Client: The target is phage tail assembly chaperone protein, E, or 41 or 14: MAFRLSKTRTFTATVHVGEESFVATFRALPDAQLSEFDAPGAETQKSFLRRVIAGLDGLLDDQDLPLGFSRELLEDLLDYSDLRVAMLGAYHTGFYRAKAGN

The starting nanobody, numbered sequentially, is: EVQLVESGGGLVQPGGSLRLSCAASGYDFSNNWMGWYRQAPGKGREFVAAISYAGFTTYADSVKGRFTISRDNSKNTVYLQMNSLRAEDTAVYYCAALDPYANKFAYWGQGTQVTVSS

A model of the two together, with the target as the first chain:
């Protein structure tokens, strides 16, 4: 099957937070768009994740009821540094995913 | 237009099993939750179970271990396997889909009756 280079490439990856997890759908950014995210710090991390997160799946509230993806939910997650780091790790692992035996 | 169509309800003896199905159309299945609620006569709708697109599940305490939710994304269909049925499981069961704009279950099927009686 031929490779399709679509205008927007996405991938999914599991975000691990301790023994819990959720799935994020990420937009794969081309290298040409990365320079604006070179600065260190929380606001750069948040800006990057706002750009690349296209979906969140598997989130529950404190009553174990489902939470749907929304920009409000994303902002709530981004306010926690451990969740930002987990989402960044999932992006990089998913984007550069190595094949088994690599 | 979102449409949810339930099937599989019926009359069953205590300890018996039923499998409910919900076929969905017009609903974006990716990154979203579908589930089941039930309503017994004279009571409000209560949550039963939900499953996300990636297969994460959550259950009401009253049905854990007896009910299993699953989905077949290729058929846009969600299932509820109900085992060890009890009289208190008697209700109209509604398929529901989460509306991401409202962040709550806002799309509902017509309901299917489940009756557990000896």
């Amino acid at each position: 099957m031929a490779f399709r280079l679509s205008k927007t490439r996405t991938f999914t990856a599991t975000v691990h937070v301790g023994e819990e997890s959720f799935v994020a759908t990420f937009r794969a950014l081309p290298d040409a768009q990365l320079s604006e995210f070179d600065a260190p710090g929380a606001e750069t991390q948040k800006s990057f994740l706002r750009r690349v997160i296209a979906g969140l799946d598997g989130l529950l509230d404190d009553q174990d009821l489902p939470l749907g993806f929304s920009r409000e939910l994303l902002e709530d997650l981004l306010d926690y540094s451990d969740l930002r780091v987990a989402m960044l790790g999932a992006y990089h692992t998913g984007f550069y995913r190595a094949k088994a035996g690599n | 237009e979102v449409q949810l169509v339930e099937s599989g309800g019926g009359l069953v003896q205590p300890g018996g099993s039923l499998r409910l199905s919900c076929a969905a159309s017009g609903y974006d299945f990716s990154n979203n939750w579908m589930g089941w609620y039930r309503q017994a006569p004279g009571k409000g709708r209560e949550f039963v179970a939900a499953i996300s697109y990636a297969g994460f599940t959550t259950y009401a305490d009253s049905v854990k271990g007896r009910f299993t939710i699953s989905r077949d994304n290729s058929k846009n269909t969600v299932y509820l396997q109900m085992n060890s049925l009890r009289a208190e499981d008697t209700a109209v069961y509604y398929c529901a889909a989460l509306d991401p704009y409202a962040n709550k279950f806002a799309y509902w099927g017509q309901g299917t009756q489940v009756t557990v009686s000896s």

Consultant: All structures and binding effects here are model predictions, so experiments might show something different.

Client: Hypothetically, would p.Ala54His in CDR2 make this nanobody bind worse or better?

Consultant: Neither, by prediction, so Ala54 stays. Its backbone hydrogen-bonds to target Asp57. Histidine keeps that bond, adds another and packs against target Val23 and Asp57, while binder Asn31 gains contact with target Leu56. These additions bring no evident benefit.

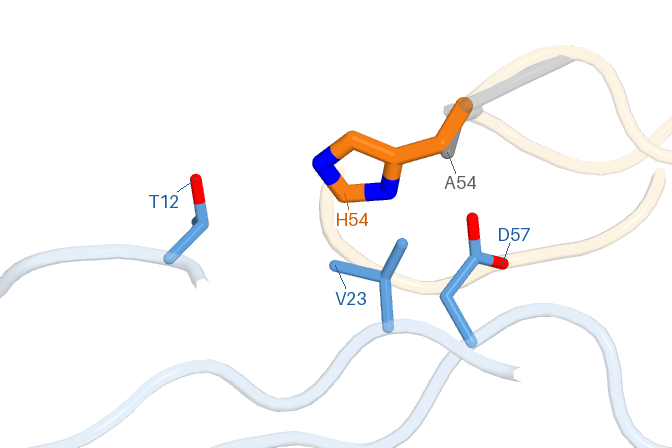
Position 54 in p.Ala54His, old side chain gray and new orange, with target Thr12, Val23 and Asp57 in blue. Each close-up shows one of several predicted models, with close polar atoms joined by dashes; the description keeps to bonds found in a majority of the models.

Client: How's binding affected by p.Tyr53Pro, next door?

Consultant: Negatively, in the model. Binder Tyr53 only grazes target Asp57, yet the mutant has no reliable placement. Proline may distort the CDR2 backbone that presents the neighboring contacts.

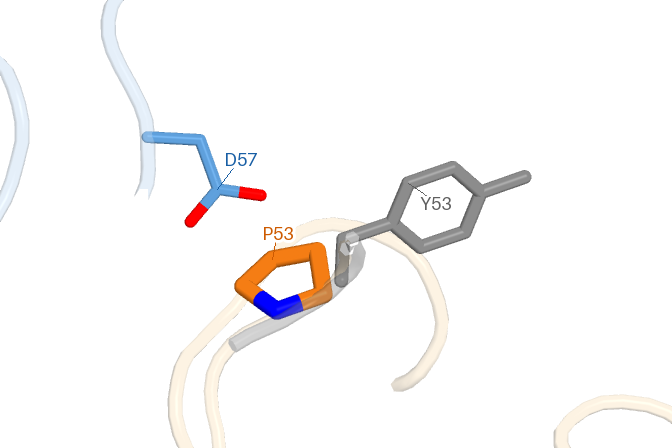
The p.Tyr53Pro change beside target Asp57.

Client: Does p.Trp33Leu in CDR1 gain or lose affinity?

Consultant: It loses a great deal of predicted affinity. Binder Trp33 rests against target Gly58, Leu60 and Pro66 and hydrogen-bonds to the backbone of Leu67. Leucine offers neither the broad ring nor its hydrogen-bond donor, probably why no convincing complex emerges.

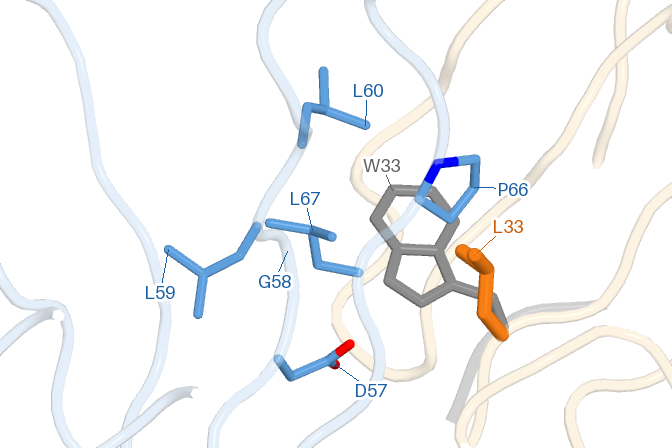
The p.Trp33Leu change, overlaid on the earlier pose, with target Gly58, Leu60, Pro66 and Leu67.

Client: Would p.Asn31Met/p.Ala54Pro make binding worse or better?

Consultant: Far worse, as modelled, with no dependable pose. Binder Asn31, in CDR1, only brushes target Thr25, Leu56 and Asp57. Proline lacks an amide hydrogen and may disrupt position 54's backbone bond to Asp57, but either change could be responsible.

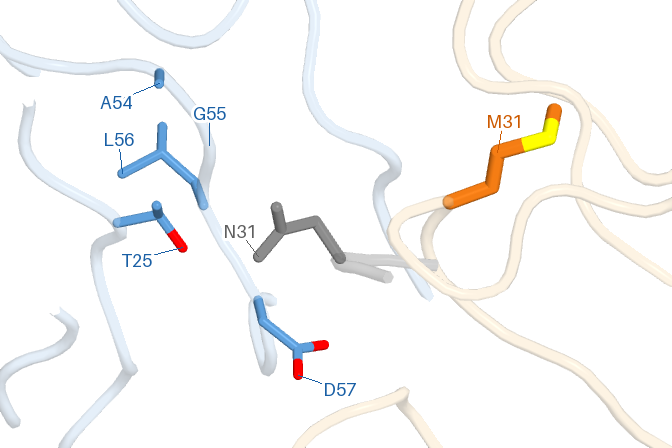
The p.Asn31Met change, overlaid on the earlier pose, near target Thr25, Leu56 and Asp57.

Client: How does p.Tyr53Phe/p.Thr58Tyr affect binding?

Consultant: Very negatively, by prediction, leaving the placement uncertain. Binder Thr58, in CDR2, sits against target Leu60 and Pro66 and hydrogen-bonds to the backbone of Asp64. Tyrosine may be too bulky there, though removing binder Tyr53's hydroxyl could also matter.

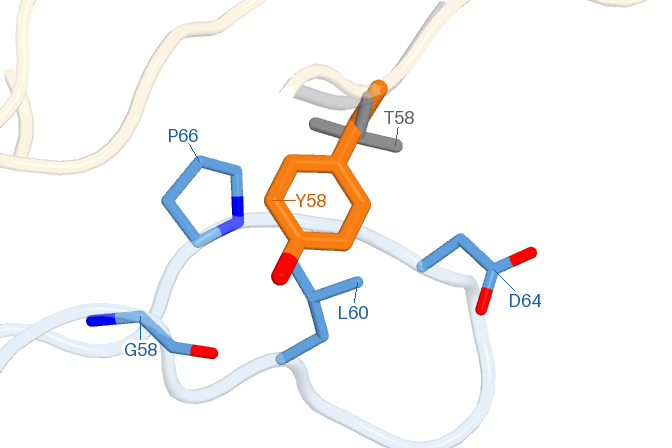
The p.Thr58Tyr change, overlaid on the earlier pose, with target Leu60, Asp64 and Pro66.

Client: Does p.Asp99Glu/p.Tyr101Ser in CDR3 gain or lose affinity?

Consultant: It gains predicted affinity and becomes the best design so far. Neither position steadily touches the target before or after, but binder Pro100, between them, now meets target Gly68. The pair may let the loop settle differently.

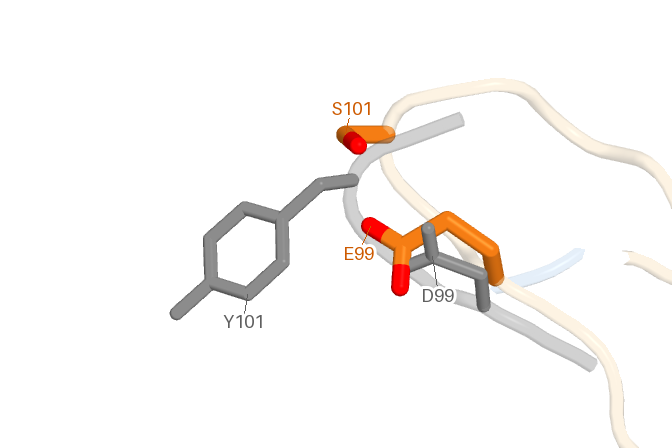
The p.Asp99Glu/p.Tyr101Ser changes, with no target residue close enough to draw.

Client: Would adding p.Pro100Asn make that design worse or better?

Consultant: Better, in the model, and it carries forward. Asparagine lies against target Gly68 just as proline does, so the contacts don't explain the gain. Releasing proline's backbone constraint might help.

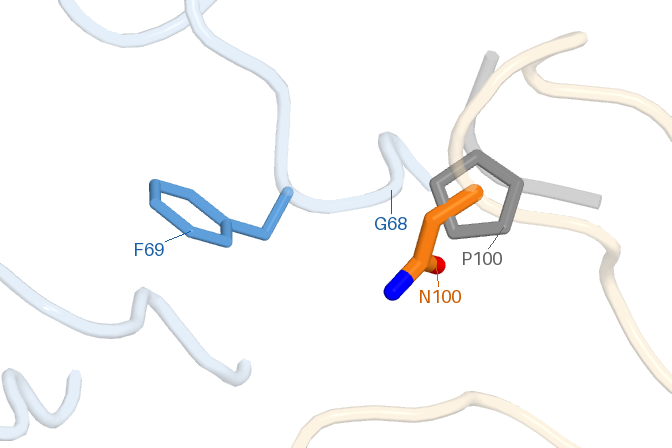
The p.Pro100Asn change with target Gly68 and Phe69.

Client: How's binding affected by p.Ser52Tyr/p.Ala54Pro?

Consultant: Predicted binding drops sharply, with no trustworthy pose. Binder Ser52 and the Ala54 backbone both hydrogen-bond to target Asp57, and Ala54 also touches target Val23. A bulky ring and a proline could each upset this arrangement.

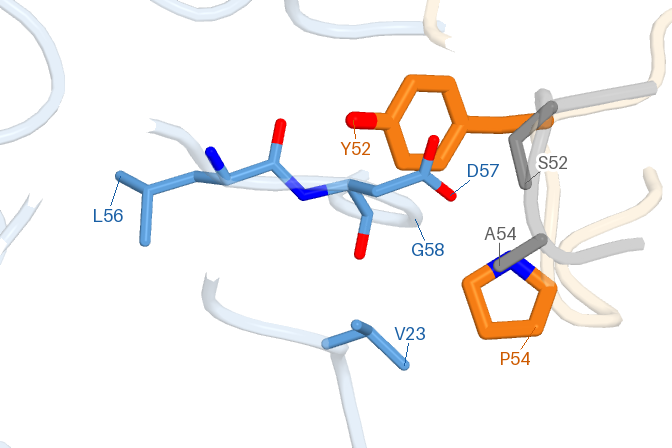
The p.Ser52Tyr/p.Ala54Pro changes, overlaid on the earlier pose, with target Val23 and Asp57.

Client: Does p.Gly55Glu gain or lose affinity against the best design so far?

Consultant: Neither; computed affinity is about the same, and the change isn't kept. Neither residue makes steady target contact from this CDR2 position, which probably explains the tolerance.

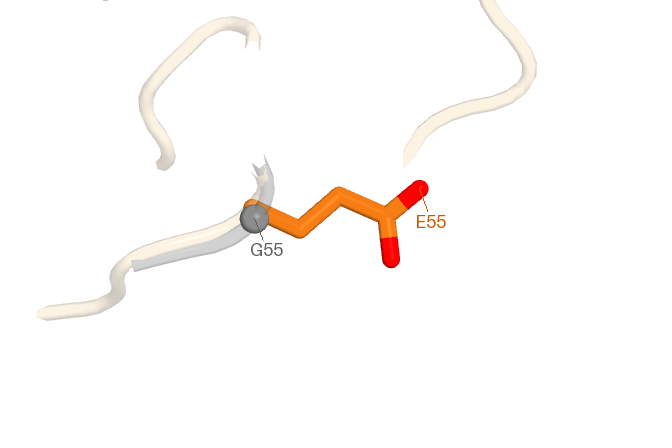
The p.Gly55Glu change, with no target residue close enough to draw.

Client: Would p.Ala54Phe/p.Gly55Glu bind worse or better?

Consultant: Better, by prediction, and both changes carry forward. Binder Phe54 keeps alanine's contact with target Val23 and backbone bond to Asp57, and adds packing against target Thr12 and Asp57. Binder Glu55 makes no steady contact and is neutral alone, so the gain probably comes from the ring covering more of the target's strands.

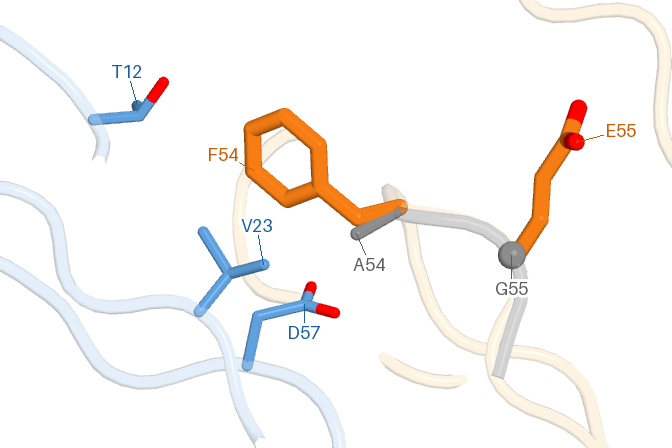
The p.Ala54Phe/p.Gly55Glu changes with target Thr12, Val23 and Asp57.

Client: What does p.Asn31Arg/p.Phe56Ser do to binding?

Consultant: It greatly weakens modelled binding, and no clear pose remains. Binder Asn31 only skims the target, whereas Phe56, in CDR2, lies across target Ser21, Phe22, Val23 and Gly58. Losing that ring is the likelier cause, though this pair can't establish it.

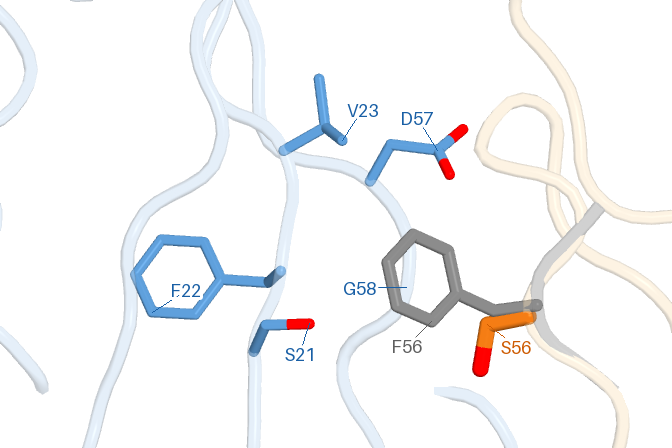
The p.Phe56Ser change, overlaid on the earlier pose, with target Ser21, Phe22, Val23 and Gly58.

Client: Does p.Phe56Gly/p.Phe105Lys gain or lose affinity?

Consultant: It loses heavily in the prediction and can't be placed reliably. Glycine removes binder Phe56's side chain, while lysine puts a charge where CDR3's Phe105 meets target Pro66. Both plausibly cost nonpolar packing.

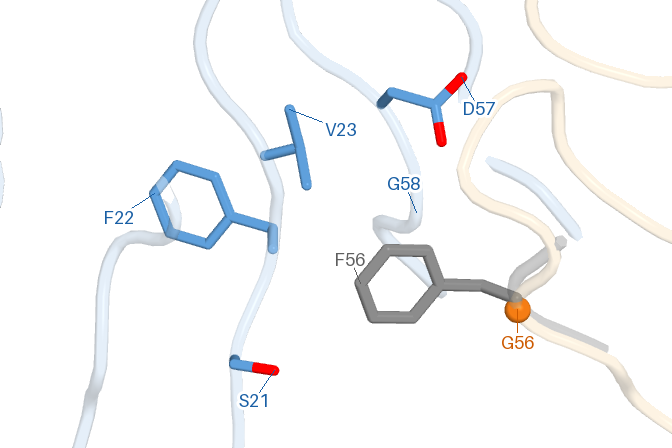
The p.Phe56Gly change, overlaid on the earlier pose, with target Ser21, Phe22, Val23 and Gly58.

Client: Would p.Phe56Val/p.Phe105Met make binding worse or better?

Consultant: Far worse, as computed. Binder Val56 reaches only target Gly58, losing Ser21, Phe22 and Val23, and binder Met105 hardly reaches target Pro66. Hydrophobic character alone seems insufficient to replace both rings.

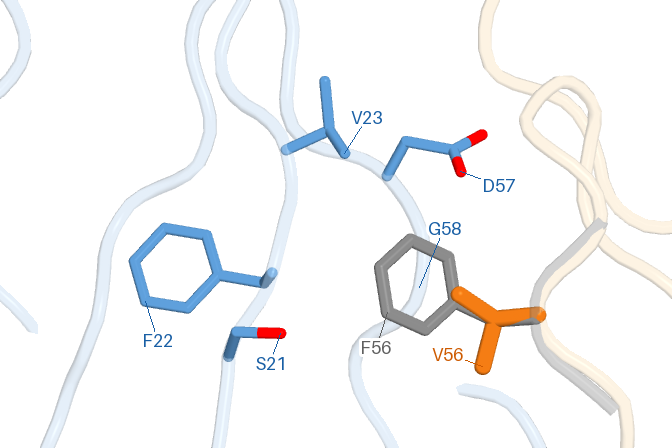
The p.Phe56Val change with target Ser21, Phe22, Val23 and Gly58.

Client: How's binding affected by p.Phe56Ser alone?

Consultant: Very negatively, in the model, with no credible pose. This change therefore does severe damage without any arginine at binder position 31. Small, polar serine presumably can't cover the strand surface that phenylalanine does.

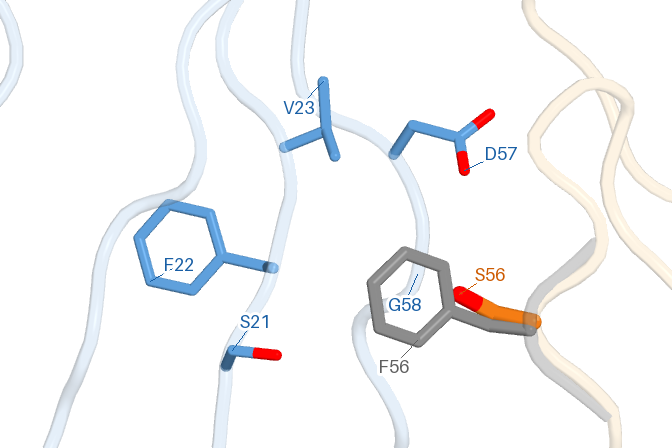
The lone p.Phe56Ser change, overlaid on the earlier pose, with target Ser21, Phe22, Val23 and Gly58.

Client: Does p.Phe54Ala/p.Asn100Ser gain or lose affinity?

Consultant: It loses predicted affinity. Alanine keeps the contact with target Val23 and the backbone bond, but gives up packing against target Thr12 and Asp57. Binder Asn100 touches target Gly68 and Phe69 in the best design so far, while serine reaches only Gly68. Either loss could contribute.

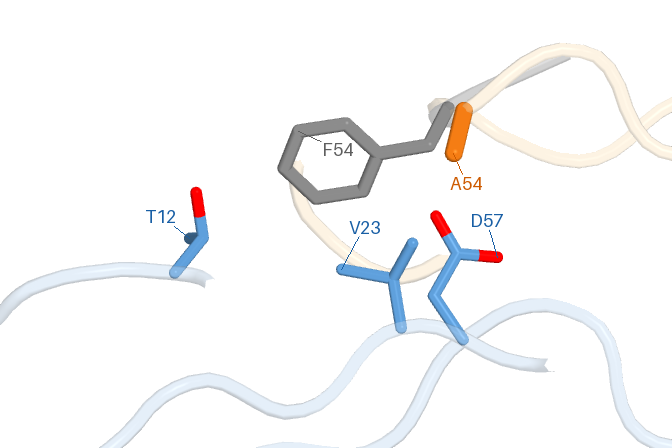
The p.Phe54Ala change with target Thr12, Val23 and Asp57.

Client: Would p.Phe54His/p.Asn100Gln bind worse or better?

Consultant: Worse, by prediction. Histidine adds a hydrogen bond to target Asp57 but loses Thr12. Glutamine leaves target Gly68 and only grazes Phe69, and binder Asn103 stops packing against target Leu67. The extra bond apparently can't offset the combined losses.

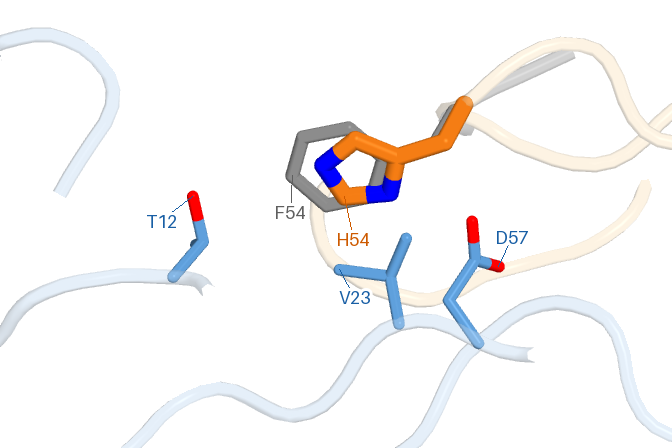
The p.Phe54His change with target Thr12, Val23 and Asp57.

Client: How does p.Phe56Leu affect binding?

Consultant: Expected binding falls steeply. Leucine keeps contact with target Phe22 and Gly58 but loses Ser21 and Val23. Even a sizeable aliphatic side chain seems unable to span this patch as a flat ring does.

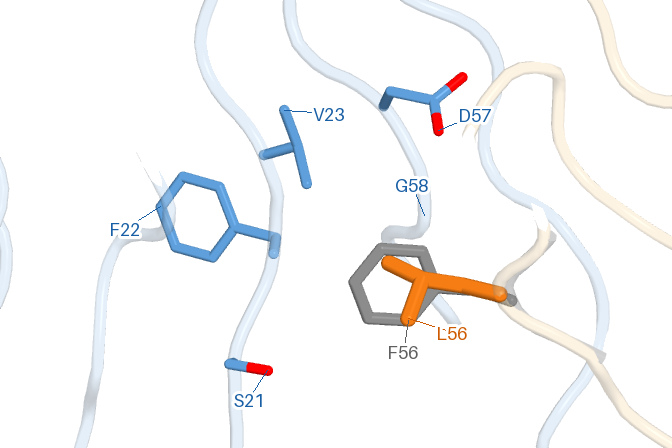
The p.Phe56Leu change with target Ser21, Phe22, Val23 and Gly58.

Client: Does p.Phe54Lys/p.Phe56Gly gain or lose affinity?

Consultant: It suffers a large predicted loss, with no settled pose. Both CDR2 rings that meet target Val23 are gone. Given the other changes at binder position 56, glycine could suffice, so lysine's effect is unclear.

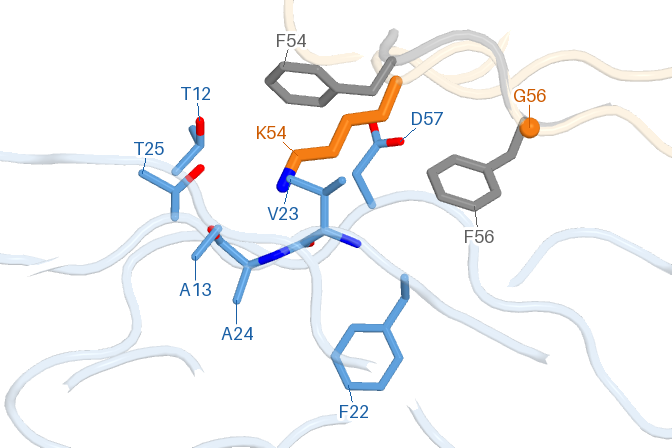
The p.Phe54Lys/p.Phe56Gly changes, overlaid on the earlier pose, with target Thr12, Phe22, Val23 and Asp57.

Client: Which design is best overall?

Consultant: The one carrying p.Ala54Phe/p.Gly55Glu/p.Asp99Glu/p.Pro100Asn/p.Tyr101Ser, predicted to bind far better than the start, with a confidently modelled interface: EVQLVESGGGLVQPGGSLRLSCAASGYDFSNNWMGWYRQAPGKGREFVAAISYFEFTTYADSVKGRFTISRDNSKNTVYLQMNSLRAEDTAVYYCAALENSANKFAYWGQGTQVTVSS

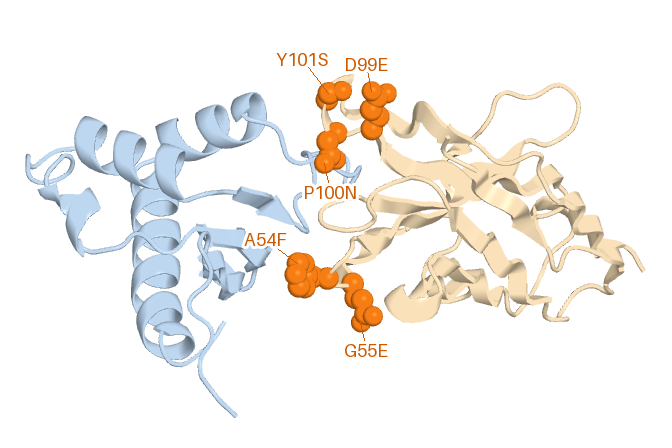
The final complex, target pale blue and binder pale orange, with side chains that differ from the start as orange spheres.

Client: What does this target want from a binder?

Consultant: The predictions favor phenylalanines at binder positions 54 and 56, covering the target's strands at Thr12 and Ser21 through Val23. Beside them, small polar Ser52 and the backbones of binder Tyr53 and Phe54 hydrogen-bond to target Asp57.

On the target's loop, they favor surrounding Pro66 with binder Trp33, Thr58 and Phe105, two aromatics and a compact polar residue, though only Trp33 is changed in isolation. Binder Trp33, Thr58 and Asn103 hydrogen-bond to that loop's backbone, and framework Phe47 meets target Leu65. In CDR3, they favor Asn100 against target Gly68 and Phe69, flanked by binder Glu99 and Ser101.

They argue against giving up the rings at binder positions 33 and 56, and against proline at 53. Proline at 54 and tyrosine at 52 or 58 also look risky, though that evidence comes only from paired changes.